Researcher: The target is a bacterial HicA family toxin from a type II toxin-antitoxin system: MATLKIRDINKALLKKGFFSQESDHTFFYLFVNGQKTSIWTKYSHGEKEIGNPLIAQMASQTKLEKDQFMDLIRCPLSKEKYIDILKNNGHIK

The starting antibody Fv, numbered sequentially along its heavy (H:) and light (L:) chains: VH: EVQLQESGPSLVKPSQTLSLTCSVTGDSVTSGYRNWIRKFPGNKLEYMGYINKFGQLNYNPSLKSRISITRDTSKNQYYLQLNSVTTEDTATYYCARWDGRRYSNYWGQGTTLTVSS VL: DVLMTQTPLSLPVSLGDQASISCRSSQSLLEPHGNNPFEWYLQKPGQSPKLLIYKVSNRASGVPDRFSGSGSGTDFTLKISRVEAEDLGVYYCFQSRGLQYTFGAGTKLELK

Folding the sequences together gives this model.
């Protein structure tokens, strides 16, 4: 049922510490203190909106539950809280 | 058809700032990666940096304190500024557009810049 | 820093020869999602560099099939099955894995 616009995903990921890198997909890599982490996500070129299957995939790639990912994109989950989640779960130091 | 053209001075004195313009036609400067690369005497290439379609910057760490890349969408141009140049900055400078989706590259003709007193 | 070491630096050939150029990276270029962001460029005299091969083995548009690339991780090879006069120039390998993009030093392909 949920959908997200690609433009909102772009804006949120850039604000939350991701750096975009283009290849056969649009990739986003999380950088913390100037260092590239193992956290990344992607979407296919030409997408304008994504639905539940890709939302779940992007949530998994960013190491979040689906509702946390929705909060990351829709603003309530801040960059600082996101990094705390990743640290607490052992995905970054 | 996409075309890129470098312009700027051919001679700059040490300690001054190098300023180059890349003029883009047939494409929007906000599409793809907008890169600067230079070739030293002796054919060594150095990647200098880019501005991506989202406006994020990536600079070569060896240049990070001296380099600035900007763009002007109304003129469809992007720019290289390199501060505090020395004779070691003498090179041919290229602007280039990289198209990640189809892996097509477009390069300008290059402009030779000499740093000499 | 990721260092890209090309060998040889100069490769004299006769037309019709097979040519082989090696590039080794100081770190694996393999990304978690399986790609190697590795390219080959050719710069002919008086021209700008031109993309030959992307993602290790994919020929760019207009590149003849006598050019082939192979490798993974740290070791990469460009082969030309039969060298033609238009192939002469300087070949560069290039990596873009992280944010520190680097070229190899170049291999000059020239007539004996």
């Amino acid at each position: 049922m949920a959908t997200l616009k690609i433009r909102d995903i772009n804006k949120a990921l850039l604000k939350k510490g991701f750096f975009s890198q283009e290849s056969d997909h649009t990739f986003f890599y999380l950088f913390v203190n100037g260092q590239k982490t193992s956290i990344w996500t992607k979407y296919s070129h030409g997408e304008k909106e994504i639905g539940n299957p890709l939302i779940a995939q992007m949530a998994s790639q960013t190491k979040l539950e689906k509702d946390q990912f929705m909060d990351l994109i829709r603003c309530p989950l801040s960059k600082e809280k996101y990094i705390d989640i990743l640290k607490n779960n052992g995905h970054i130091k | 058809e996409v075309q890129l053209q470098e312009s700027g001075p051919s001679l700059v004195k040490p300690s001054q700032t190098l300023s180059l313009t890349c003029s883009v036609t047939g494409d929007s400067v906000t599409s793809g990666y907008r890169n600067w690369i230079r070739k030293f005497p002796g054919n060594k290439l150095e990647y200098m940096g880019y501005i991506n379609k989202f406006g994020q910057l990536n600079y070569n760490p060896s240049l990070k304190s001296r380099i600035s890349i900007t763009r002007d969408t109304s003129k469809n141009q992007y720019y290289l500024q390199l501060n505090s140049v020395t004779t070691e900055d003498t090179a041919t400078y290229y602007c280039a557009r990289w198209d990640g989706r189809r892996y097509s590259n477009y390069w300008g003709q290059g402009t030779t810049l000499t740093v000499s007193s | 820093d990721v260092l890209m070491t090309q060998t040889p630096l100069s490769l004299p050939v006769s037309l019709g020869d097979q040519a082989s150029i090696s590039c080794r990276s100081s770190q694996s270029l393999l990304e978690p999602h399986g790609n190697n962001p590795f390219e080959w460029y050719l710069q002919k005299p008086g021209q700008s560099p031109k993309l030959l091969i992307y993602k290790v083995s994919n020929r760019a548009s207009g590149v003849p099939d006598r050019f082939s690339g192979s490798g993974s991780g740290t070791d990469f090879t460009l082969k030309i099955s039969r060298v033609e006069a238009e192939d002469l120039g300087v070949y560069y390998c290039f990596q873009s894995r992280g944010l520190q993009y680097t070229f190899g030093a170049g291999t000059k392909l020239e007539l004996k």

All structures and binding changes here are computed, not measured in the lab.

Do H:Y33->R and L:S96->I hurt or help predicted binding? In CDR-H1, H:Y33 packs against target Q21 and E22 and hydrogen-bonds to the E22 backbone. In CDR-L3, L:S96 grazes Q21.

Modeller: Neither, so the start remains the reference. Both new residues lack steady contacts, while H:Y103 gains packing on target D24, which may compensate.

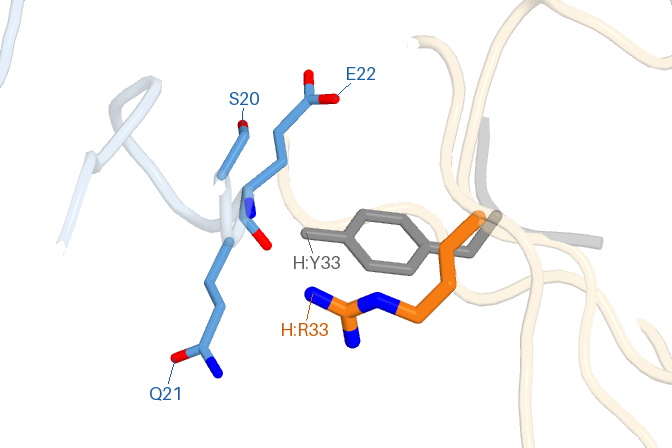
H:Y33->R beside target S20, Q21 and E22, with the old side chain gray, the new orange and the target blue. Dashes in these pictures mark polar contacts in a single prediction; a bond that most other predictions lack is treated as absent in the text.

Researcher: Is predicted binding preserved with L:N36->L and L:G98->P? L:N36 in CDR-L1 has no steady contact, and the L:G98 backbone hydrogen-bonds to Q21.

Modeller: Preserved and improved, making this the reference. L:P98 packs against Q21, Y29 and K36, though H:F54 loses F28. Proline plausibly adds nonpolar surface and stiffens CDR-L3. The leucine makes no steady contact, but an indirect contribution remains possible.

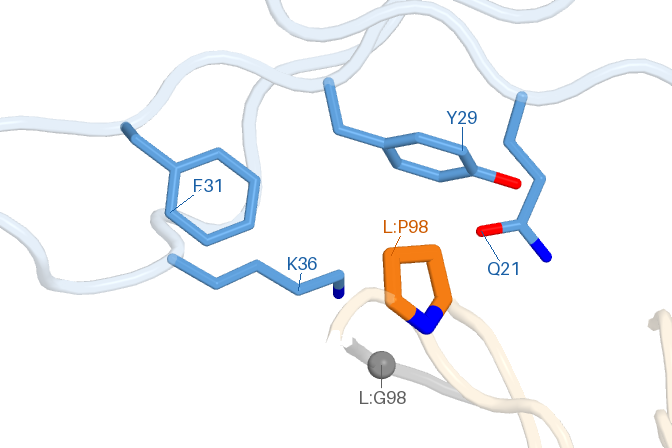
L:G98->P with target Q21, Y29, F31 and K36.

Researcher: Is H:Y33->Q with L:P98->R a predicted upgrade or downgrade? The tyrosine lies against Q21 and E22, the proline against Q21, Y29 and K36.

Modeller: A large downgrade. The glutamine only brushes its neighbours, and the arginine finds no steady partner, perhaps repelled by K36. L:S96 also loses a backbone hydrogen bond to Q21, and L:L99 leaves F19.

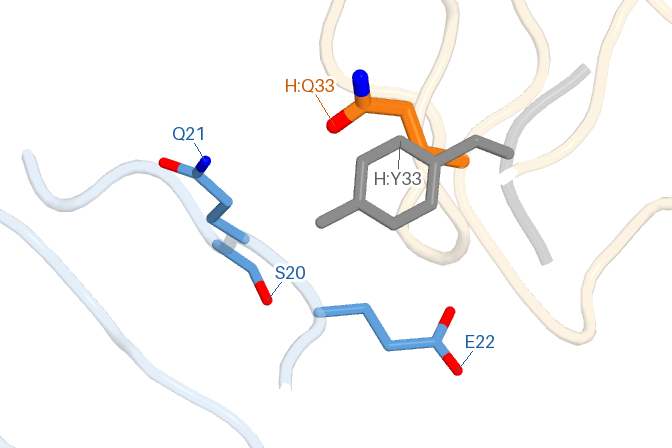
H:Y33->Q with target S20, Q21 and E22.

Researcher: In the model, do H:Q56->I and L:P98->D, again replacing that proline, tighten or loosen the complex? H:Q56 in CDR-H2 packs on L14 and F19 and hydrogen-bonds to the backbone of F18 and S20.

Modeller: They loosen it greatly, leaving no reliable pose to read contacts from. Isoleucine's side chain cannot hydrogen-bond to that target strand, and aspartate probably replaces proline's packing poorly.

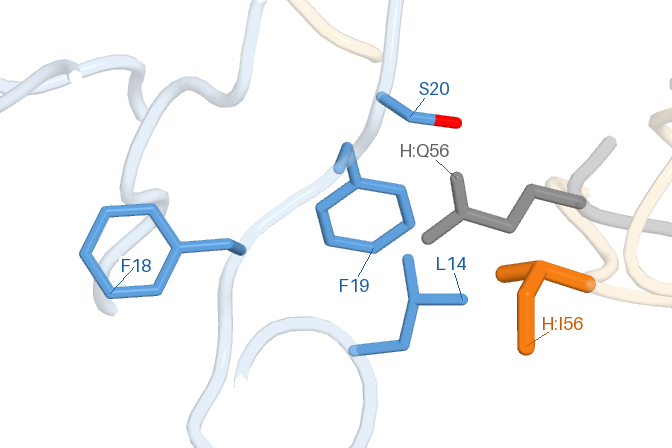
H:Q56->I with target L14, F18, F19 and S20.

Researcher: Would H:F54->N with H:Q56->V be a predicted gain or loss? Near that strand-binding glutamine, H:F54 rests on S20 and the helical residues N10 and L14.

Modeller: A heavy loss, again with uncertain placement. Removing both an aromatic ring and a hydrogen-bonding amide probably undoes CDR-H2's grip.

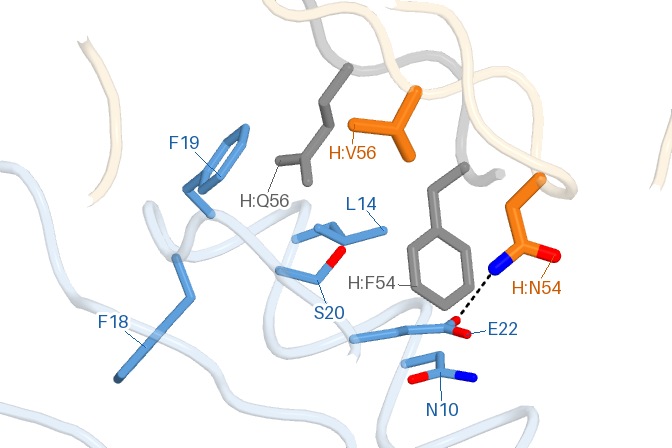
H:F54->N and H:Q56->V with target N10, L14, F18, F19, S20 and E22.

Researcher: Do H:Y33->Q and L:P32->E hurt or help in the prediction? The tyrosine contacts Q21 and E22, while L:P32 in CDR-L1 just reaches W40.

Modeller: They help, and become the reference. L:E32 packs on S38 and takes over a salt bridge to K36 from L:E31. H:Q33 keeps a backbone hydrogen bond with E22. H:Y50 now hydrogen-bonds to Q21 and H:K53 to T26, and H:F54 packs on T26, though L:P98 leaves Q21. Better charge pairing and a resettled heavy chain may both contribute. With glutamine tolerated here, arginine looks the likelier problem in design 3.

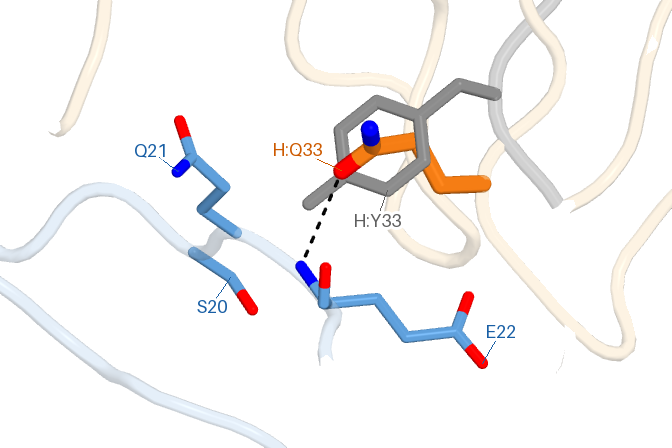
H:Y33->Q near target S20, Q21 and E22.

Researcher: Is modelled binding preserved with L:S96->L and L:R97->L? The serine's backbone hydrogen-bonds to Q21, and the arginine sits near the similarly charged K36.

Modeller: No, it's reduced. The backbone bond survives and L:L97 skims Q21. Removing charge repulsion ought to be favorable, so the contacts don't explain this.

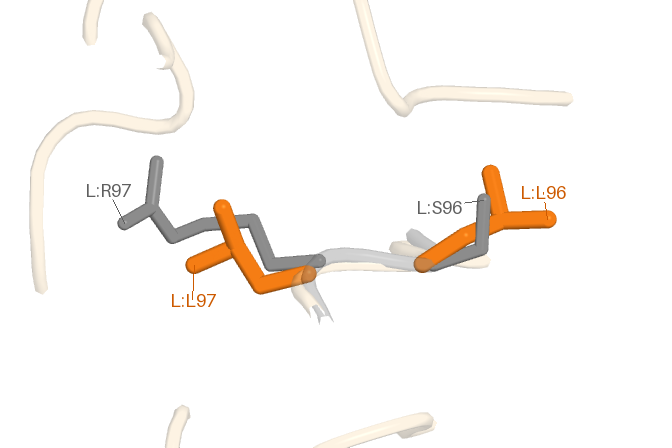
L:S96->L and L:R97->L, with no target residue close enough to draw.

Researcher: Is H:R34->Q with L:S96->L an expected upgrade or downgrade? H:R34 in CDR-H1 has no steady target contact, while the serine has its Q21 bond.

Modeller: A downgrade. The bond persists and H:Q34 also stays clear of the target, so any cause may lie within the antibody.

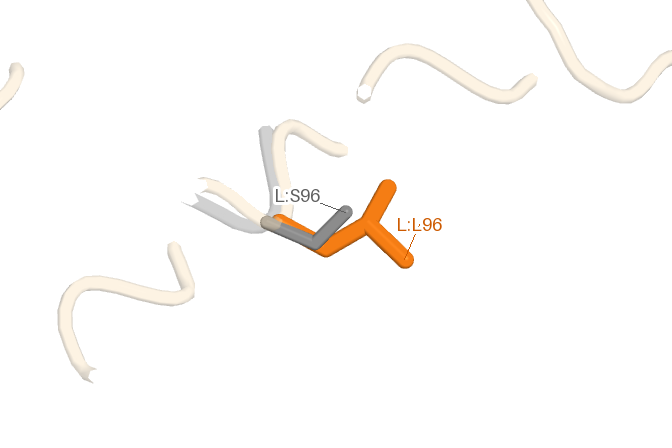
L:S96->L, with no target residue near enough to show.

Researcher: Do L:P37->Q and L:S96->L tighten or loosen the modelled complex? Unlike that serine, L:P37 in CDR-L1 holds no steady contact.

Modeller: They loosen it. L:Q37 brushes S23, D24 and F27, and L:E31 regains K36, but L:L96 only grazes Q21 and H:F54 leaves T26. Glancing contacts seem a poor trade for those lost.

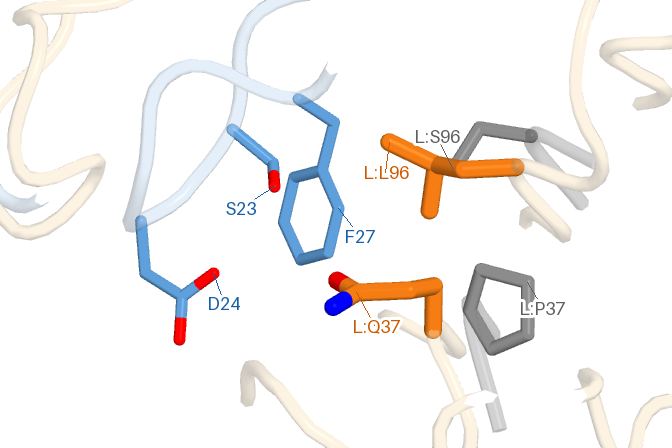
L:S96->L and L:P37->Q with target S23, D24 and F27.

Researcher: Would H:R101->Y with L:S96->L be a computed gain or loss? The CDR-H3 arginine packs on target H45, and the serine bonds to Q21.

Modeller: A loss, although both contacts remain. All four designs containing L:L96 fall behind, so leucine may crowd CDR-L3. It never appears alone, though, and isoleucine there is tolerated in design 1.

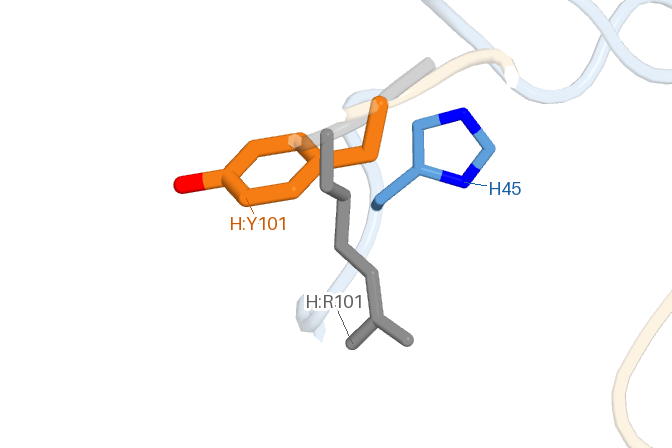
H:R101->Y with target H45.

Researcher: Do H:N58->R and H:Y103->N hurt or help modelled binding? H:N58 in CDR-H2 lies against F19, and H:Y103 in CDR-H3 against D24.

Modeller: They hurt. H:R58 still packs on F19, but L:L99 no longer does, and H:N103 has no steady contact. Arginine may displace the leucine, while asparagine seems too short to replace the ring.

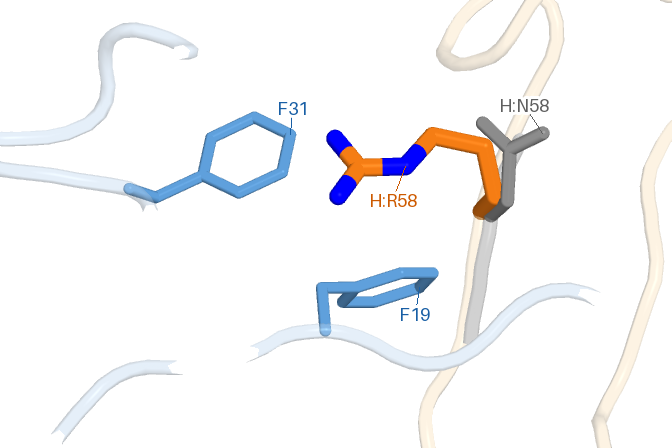
H:N58->R with target F19 and F31.

Researcher: Is predicted binding preserved with H:K53->W and L:K55->H? H:K53 hydrogen-bonds to T26, and L:K55 in CDR-L2 forms a salt bridge with D24.

Modeller: No, it's sharply reduced. H:W53 packs on E22, but H:F54 loses T26 and H:Q56 loses L14, suggesting the bulky ring shifts CDR-H2. Histidine, shorter than lysine and mostly neutral, only skims S23 and D24.

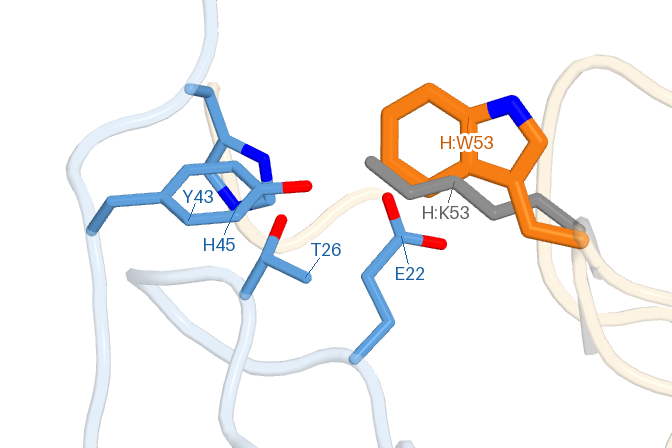
H:K53->W with target E22, T26, Y43 and H45.

Researcher: Is H:K53->S with L:Y101->W a predicted upgrade or downgrade? The lysine bonds to T26, while L:Y101 in CDR-L3 both packs against and hydrogen-bonds to Q21.

Modeller: Neither; a sideways move, leaving the reference unchanged. H:S53 hydrogen-bonds to E22 instead, so positive charge seems dispensable there. Tryptophan, also an aromatic hydrogen-bond donor, keeps both Q21 interactions.

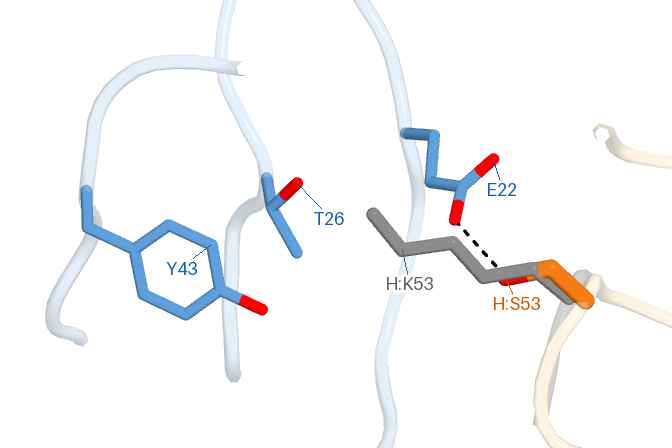
H:K53->S with target E22, T26 and Y43.

Researcher: In the model, do H:V29->I and L:E32->P tighten or loosen the complex? H:V29 in CDR-H1 has no steady contact, whereas L:E32 pairs with K36 and packs on S38.

Modeller: They loosen it. Neither new residue holds the target. Losing the salt bridge is the likeliest cause, even though L:R97 no longer sits near K36's positive charge.

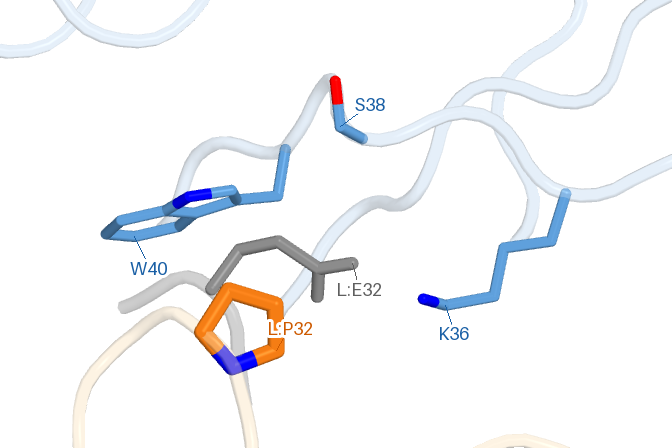
L:E32->P with target K36, S38 and W40.

Researcher: Would L:E32->K with L:K55->R be an expected gain or loss? The original residues form salt bridges with K36 and D24, respectively.

Modeller: A large loss. L:K32 has no steady contact, presumably repelled by K36, and L:H33 loses its hydrogen bond to Y29. L:R55 keeps the charge yet only grazes D24, so geometry probably matters too.

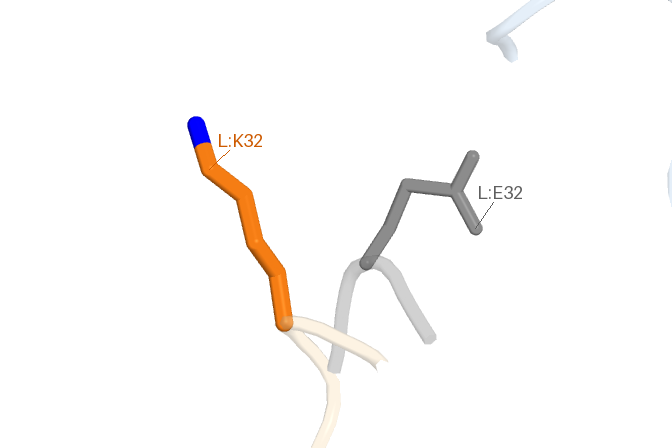
L:E32->K, with the old binder laid onto the new pose and no target residue close enough to draw.

Researcher: Do H:F54->R and L:Y101->R hurt or help predicted binding? The phenylalanine covers N10, L14, S20, T26 and F28, and the tyrosine holds Q21.

Modeller: They hurt badly. H:R54 keeps L14, forms a salt bridge with E22 and hydrogen-bonds to Y43, and its loop gains bonds to S20. But L:R101 scarcely reaches Q21, H:Y50 and H:K53 lose their hydrogen bonds, and H:Q56 leaves L14. New polar links apparently cannot replace the two rings.

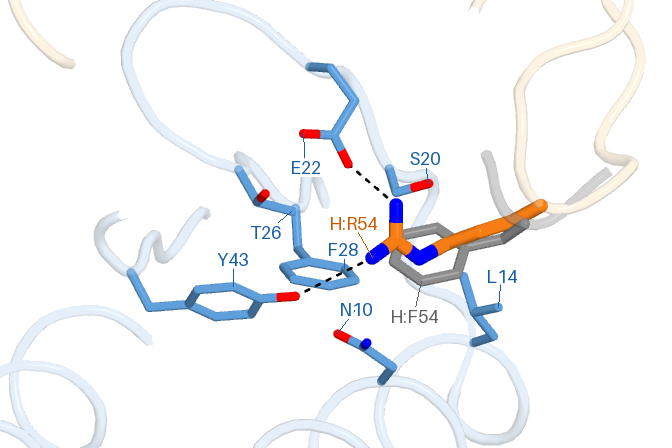
H:F54->R with target N10, L14, S20, E22, T26, F28 and Y43.

Researcher: Is computed binding preserved with L:E32->P and L:P98->I? The glutamate contacts K36 and S38, and the proline packs on Y29 and K36.

Modeller: No, it's greatly reduced. L:P32 retains S38, and L:E31 and the L:R97 backbone pick up K36. However, L:I98 has no steady contact, H:Y50 and L:S96 lose their Q21 bonds, and H:F54 leaves T26. Proline's shape may matter more at L:98 than hydrophobicity alone.

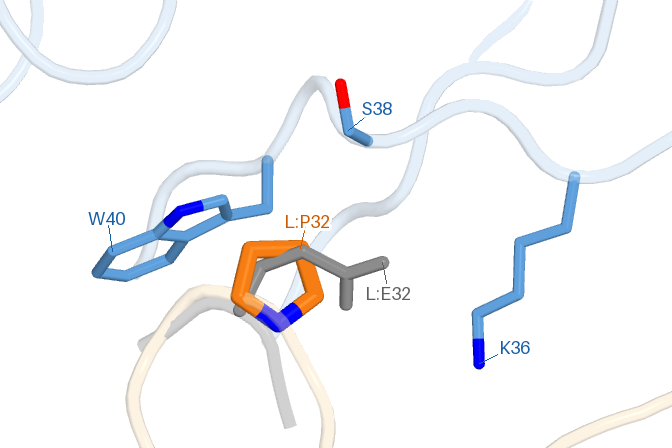
L:E32->P near target K36, S38 and W40.

Researcher: Which design is best overall?

Modeller: Design 6, carrying H:Y33->Q, L:P32->E, L:N36->L and L:G98->P. It is predicted to bind far better than the start, with moderate confidence in the interface: VH: EVQLQESGPSLVKPSQTLSLTCSVTGDSVTSGQRNWIRKFPGNKLEYMGYINKFGQLNYNPSLKSRISITRDTSKNQYYLQLNSVTTEDTATYYCARWDGRRYSNYWGQGTTLTVSS VL: DVLMTQTPLSLPVSLGDQASISCRSSQSLLEEHGNLPFEWYLQKPGQSPKLLIYKVSNRASGVPDRFSGSGSGTDFTLKISRVEAEDLGVYYCFQSRPLQYTFGAGTKLELK

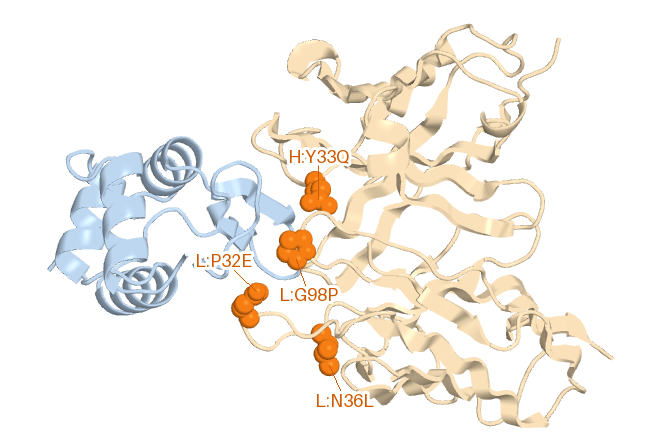
The final complex, target pale blue and binder pale orange, with side chains that differ from the start as orange spheres.

Researcher: What does this target want from a binder?

Modeller: The predictions favor gripping the F18 to E22 strand and its surroundings, though paired mutations leave individual credit uncertain. On the heavy chain, they favor an aromatic H:F54 against L14 and F28, the H:Q56 amide bonding to the strand's backbone, and H:Y103 against D24. H:53 tolerates lysine or serine.

On the light chain, they favor proline at L:98 against Y29 and K36, L:L99 on F19 and F31, and a hydrogen-bonding aromatic at L:101 for Q21. Charges are best matched, with L:E32 facing K36 and L:K55 facing D24.

The changes to avoid, by these predictions, are replacing L:P98, putting lysine at L:32 or leucine at L:96, and giving up CDR-H2's ring and amide.